Fitting a minibinder to a Curtobacterium NUDIX protein

How does a small helical protein grip a surface made largely of loops? This site on a NUDIX domain-containing protein from an unclassified Curtobacterium mixes greasy side chains, charged groups and exposed backbone. A binder has to cover the nonpolar parts while compensating any polar group that it takes away from water.

Target sequence: MRIRSAAVVVRDESLLVIDRLKNGRHYCVLPGGGVEEGESLREACQRELREETGLDASIGDLLDVPVDSAVPAAYFVAQVRPGPFLLGGLEVDRASELNQYEPRWVKVGLLAHIPLVPEAAREAVKLVLEAHR

Starting 72-residue minibinder: MEEKDKEKDQKIYRKVLELADKGLIKPSKVEDLYYKMIQLLEEGIDDEEEVEEAFKIINKLLDIIKEAEKRQ

All structures and binding changes here are computed predictions, not laboratory observations. Each design is made from, and compared with, the best so far, called the working design.

Design 1. What does D21Y do in the binder's first helix? Prediction: The edit diminishes binding. D21 forms a salt bridge with target R42 and rests against target F76, whereas the tyrosine variant cannot be placed reliably. Trading a small, complementary charge for a bulky neutral ring is the likely cost.

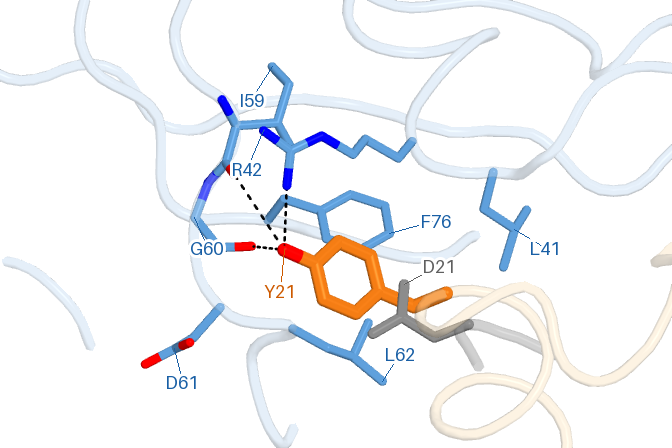
D21Y near target R42 and F76, with the old side chain gray, the new one orange and target residues blue. Dashes in these pictures mark polar contacts in a single prediction; the description keeps to bonds found in a majority of the models.

Design 2. How do Q10E in the first helix and E31R in the second fare together? Prediction: The modelled interface deteriorates. Beforehand, Q10 hydrogen-bonds to the backbone of target V67, and E31 to that of target I3. The new arrangement is uncertain. An arginine beside target R2 may be repelled, though this pair does not isolate that effect.

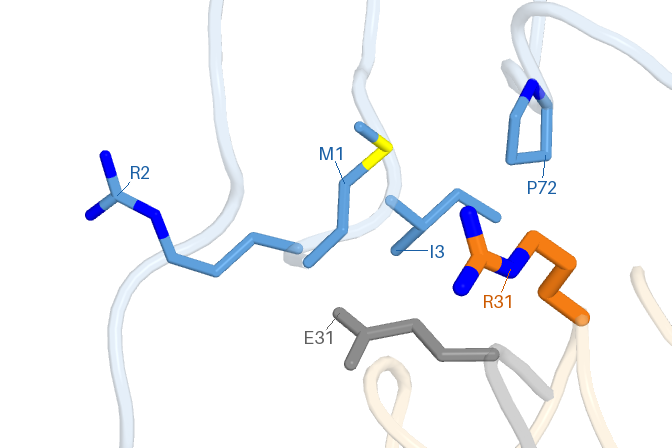
E31R beside target M1, R2 and I3.

Design 3. What about Y13I with E31Y? Prediction: Affinity falls. In the working design, Y13 on the first helix leans on target V67, while E31 meets target R2 and I3. No dependable structure emerges for the variant, so contacts cannot say which edit is responsible.

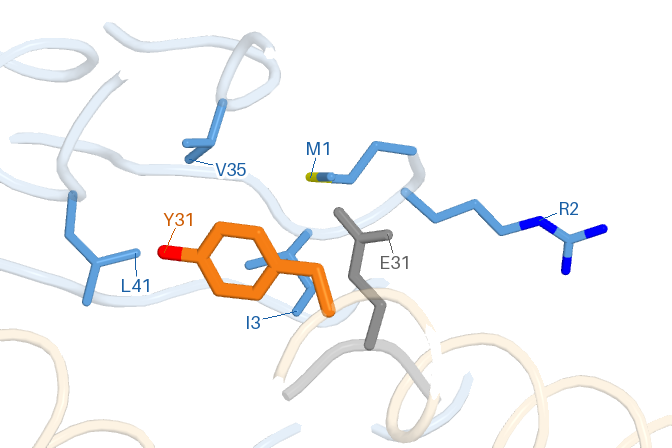
E31Y with target R2, I3 and V35.

Design 4. How does Y13Q perform alone? Prediction: Affinity rises sharply. Glutamine keeps the contact with target V67, reaches P72 and hydrogen-bonds to the backbone of S69 and A70 in the same loop. A flexible amide seems to suit this exposed backbone better than a large ring does. Packing shifts elsewhere too: binder L17 gains target P72 and A73, for example, while binder V30 leaves target I3. Q13 enters the working design.

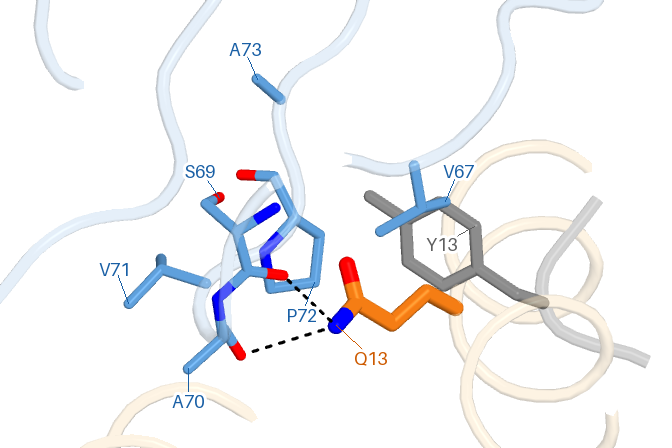
Y13Q alongside target V67, S69, A70 and P72.

Design 5. What follows from D9F and E18R, both in the first helix? Prediction: The modelled interface improves. Position 9 has no lasting target contact in either form. E18 only grazes target L62, and R18 grazes both L62 and D64. A positive charge in place of a negative one near that aspartate could help, but such faint contacts leave the cause open. Both edits carry forward.

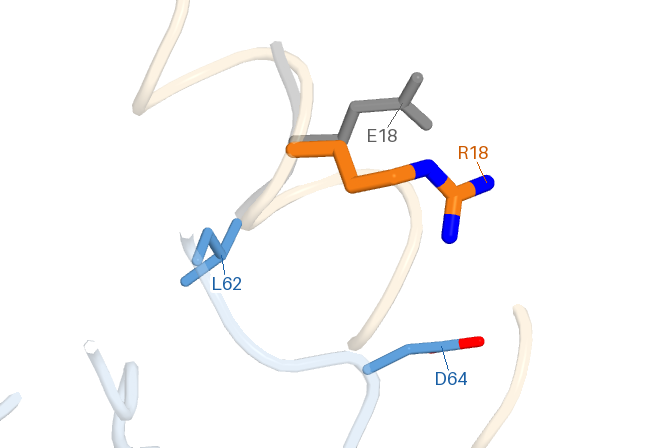
E18R near target L62 and D64.

Design 6. Where does combining Q10W, D21I and Y34F lead? Prediction: Binding is greatly diminished. The working design uses Q10 at the backbone of target V67, D21 at target R42, and second-helix Y34 against target I3 and P72. The variant has no trustworthy placement. Isoleucine cannot form the salt bridge, a plausible liability, although tryptophan's bulk may also matter.

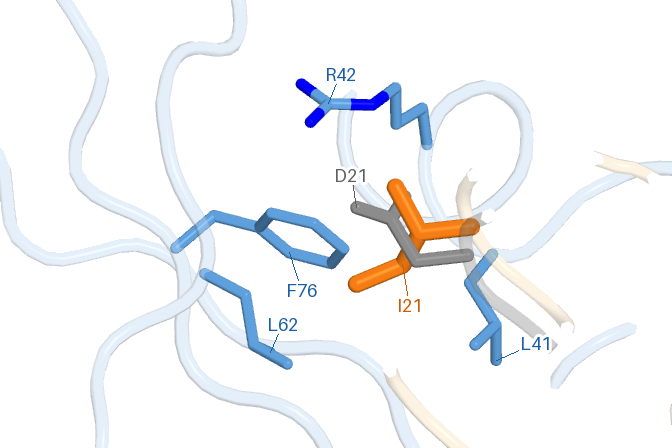
D21I among target R42, L62 and F76.

Design 7. What happens with R14Y, A20S and D21E along the first helix? Prediction: Affinity falls steeply. R14 and D21 ordinarily pair with target D64 and R42, respectively, and A20 touches target L41. The new contacts are unresolved. Chemically, the edits remove a positive charge, bring a hydroxyl to a greasy contact and lengthen an acid, and any of these could contribute.

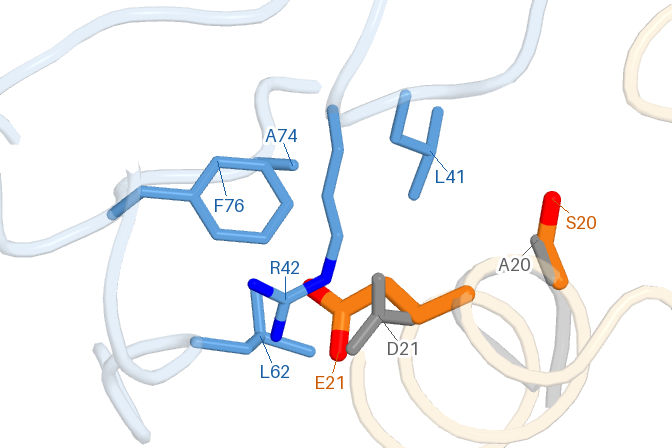
D21E and A20S, overlaid on the earlier design's pose, near target L41, R42 and F76.

Design 8. Does I38V in the second helix make a difference? Prediction: Affinity holds about level. Both side chains sit against target A70, suggesting that isoleucine's extra carbon adds little here. The working design keeps I38.

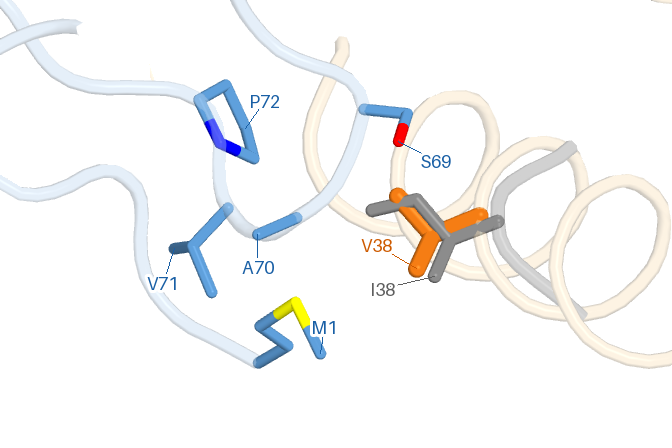
I38V beside target A70 and P72.

Design 9. What does Y34F do on its own? Prediction: The edit boosts binding. The ring still lies against target I3 and P72, while binder P27 gains contact with target L41, and binder I38 with target P72. This nonpolar patch probably has little use for a hydroxyl. F34 is kept, showing how a helpful edit can be hidden in a combination like design 6.

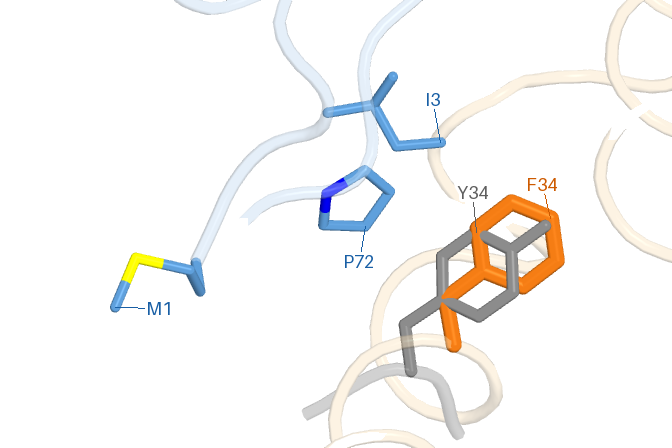
Y34F with target M1, I3 and P72.

Design 10. How does the pair L17Y and D21E compare? Prediction: The modelled interface deteriorates. L17 in the first helix touches target A74 on a strand. Tyrosine adds target I3, L41 and A73, including a hydrogen bond to the A73 backbone. E21 retains the salt bridge with target R42 but loses target L62. The longer acid may fit less comfortably, or burying the hydroxyl may be costly; the contacts do not settle it.

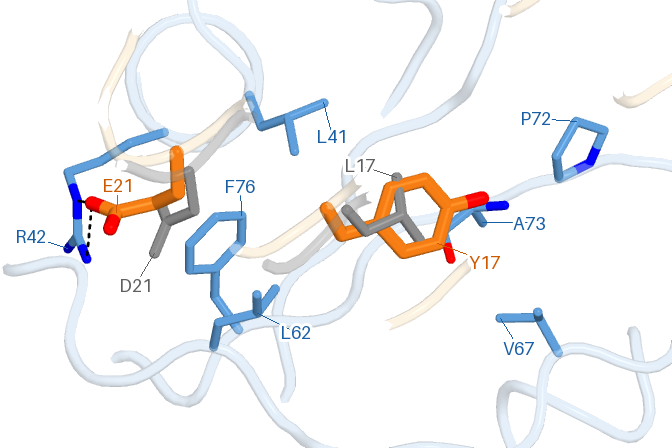
L17Y and D21E near target L41, R42, A73 and F76.

Design 11. What comes of R14L, D21F and Y35V? Prediction: Affinity falls a long way. The first two edits remove the charges that pair with target D64 and R42. The third shrinks a second-helix residue that meets target M1, R2 and P72. How this variant would sit is unclear, but greasy side chains presumably substitute poorly for the salt bridges.

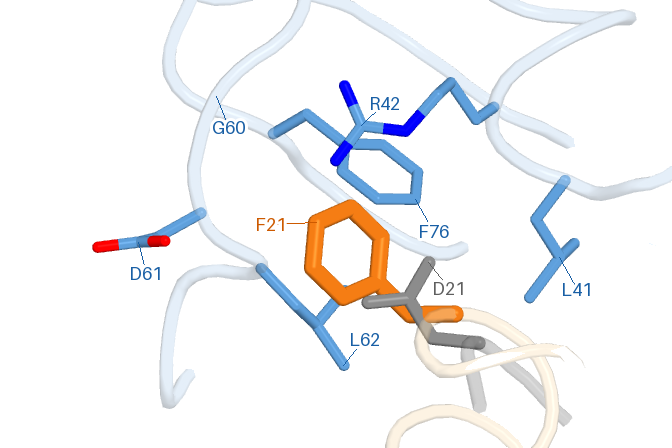
D21F beside target R42, L62 and F76.

Design 12. And Q10E by itself? Prediction: Binding is essentially unchanged. Glutamine's hydrogen bond to the backbone of target V67 gives way to simple packing on that residue. The bond therefore looks dispensable, which points toward E31R in design 2, although the surrounding sequence has since changed. Q10 stays in the working design.

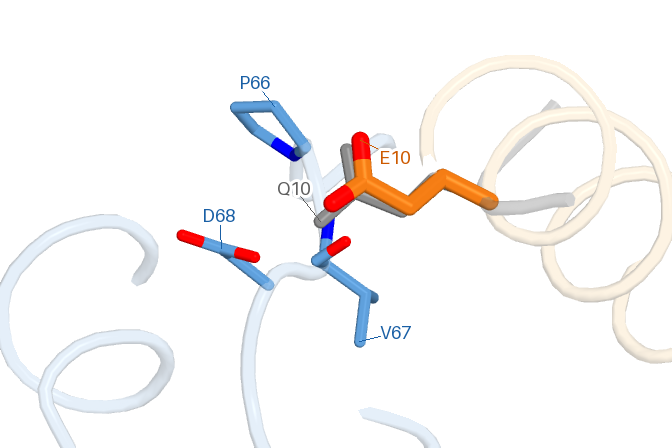
Q10E next to target P66, V67 and D68.

Design 13. What is the effect of R14K, D21K and I38S? Prediction: The modelled interface deteriorates severely. With no reliable geometry for the variant, the old contacts are the only guide. K14 conserves the charge facing target D64, but K21 puts like charge near target R42, and serine replaces a hydrophobic contact with target A70 and P72. The charge reversal is a reasonable suspect.

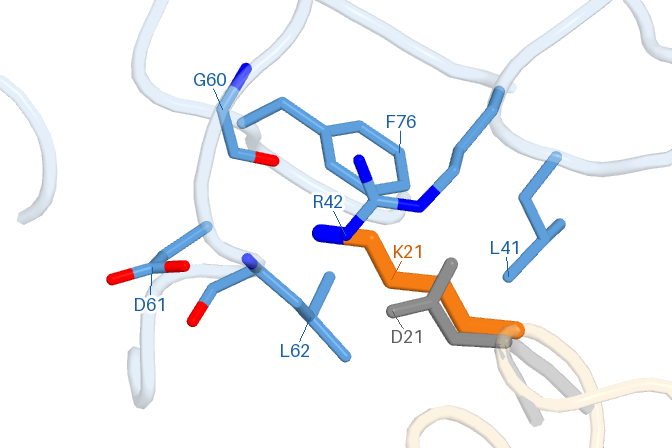
D21K, overlaid on the earlier design's pose, near target R42, L62 and F76.

Design 14. How do D5I, Q10I and L17F work together in the first helix? Prediction: Affinity rises. F17 keeps target A74 and extends to target I3, P72 and A73. I10 exchanges the backbone hydrogen bond for packing on target P66, and position 5 still makes no steady contact. Broader nonpolar coverage may outweigh binder Y35 losing its hold on target R2 and P72, though no edit can take sole credit. All three join the working design.

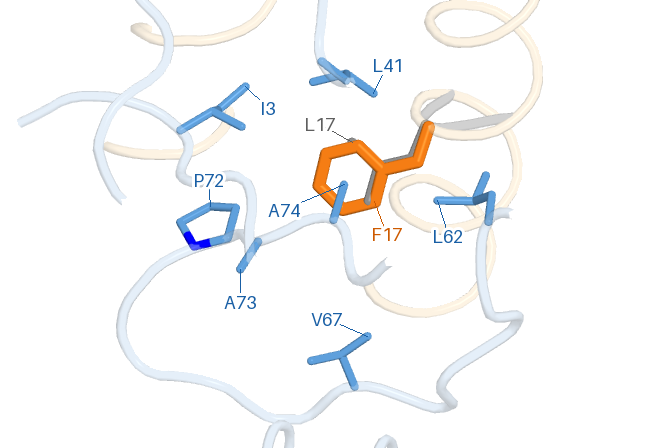
L17F among target I3, P72, A73 and A74.

Design 15. What do I10V and F34W bring? Prediction: Together they strongly diminish binding. The shorter V10 loses target P66 and only brushes V67. W34 keeps target I3 and P72, but binder P27 parts from target L41. Valine may lack reach, or the larger ring may nudge the second helix out of place.

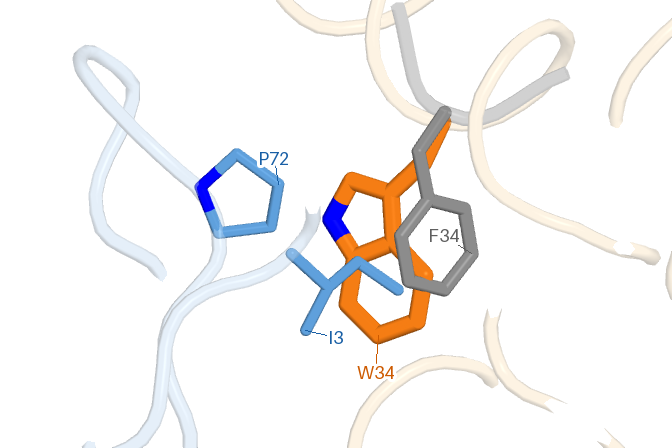
F34W beside target I3 and P72.

Design 16. How does R14N fare with Y35I? Prediction: Affinity stays much the same. N14 gives up the salt bridge but still touches target D64 and hydrogen-bonds to the backbone of target V65. I35 maintains contact with target M1, and binder R18 gains a hydrogen bond to the backbone of target L62. The new bonds may offset the lost charge pair. Neither edit is adopted.

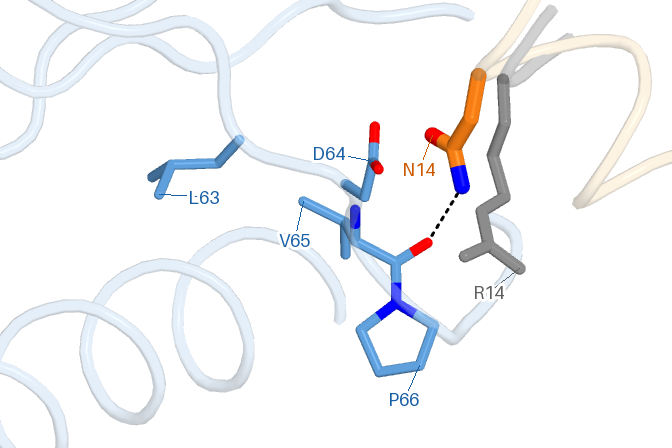
R14N near target D64, V65 and P66.

The best overall is design 14, with predicted binding far better than the start and a confidently modelled interface. It carries D5I, D9F, Q10I, Y13Q, L17F, E18R and Y34F.

Final sequence: MEEKIKEKFIKIQRKVFRLADKGLIKPSKVEDLFYKMIQLLEEGIDDEEEVEEAFKIINKLLDIIKEAEKRQ

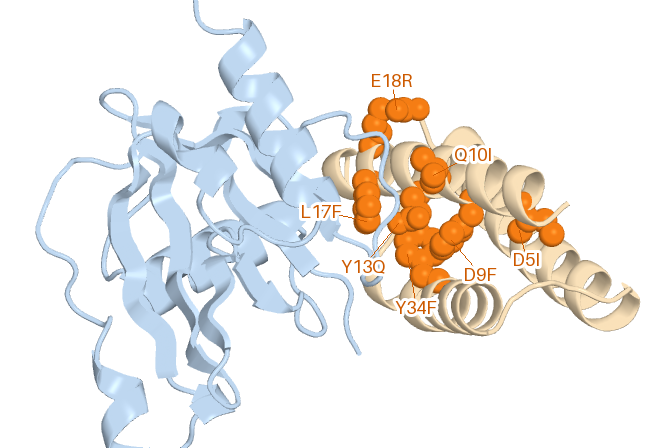
The final complex, with the target pale blue, the binder pale orange and side chains that differ from the start as orange spheres.

What does this target want from a binder? The predictions favor a nonpolar center, with binder F17 and F34 sharing target I3 and P72. Around them, binder I10 covers target P66, A20 and P27 meet target L41, and I38 lies on target A70 and P72. At binder position 13, glutamine is strongly favored over tyrosine, although the backbone hydrogen bonds it makes on introduction are not evident in the final model.

The favored charges complement the target's: binder D21 opposite target R42, binder R14 and R18 opposite target D64, and binder E31 beside target R2 and the backbone of I3. There is some latitude, since V38, or N14 together with I35, leaves predicted affinity about level.

The predictions argue most consistently against replacing binder D21. Every design that does so fares worse, even with glutamate, though only tyrosine is tested alone. On the evidence of combined edits, they also discourage arginine or tyrosine at position 31, and shortening I10 while enlarging F34 to tryptophan.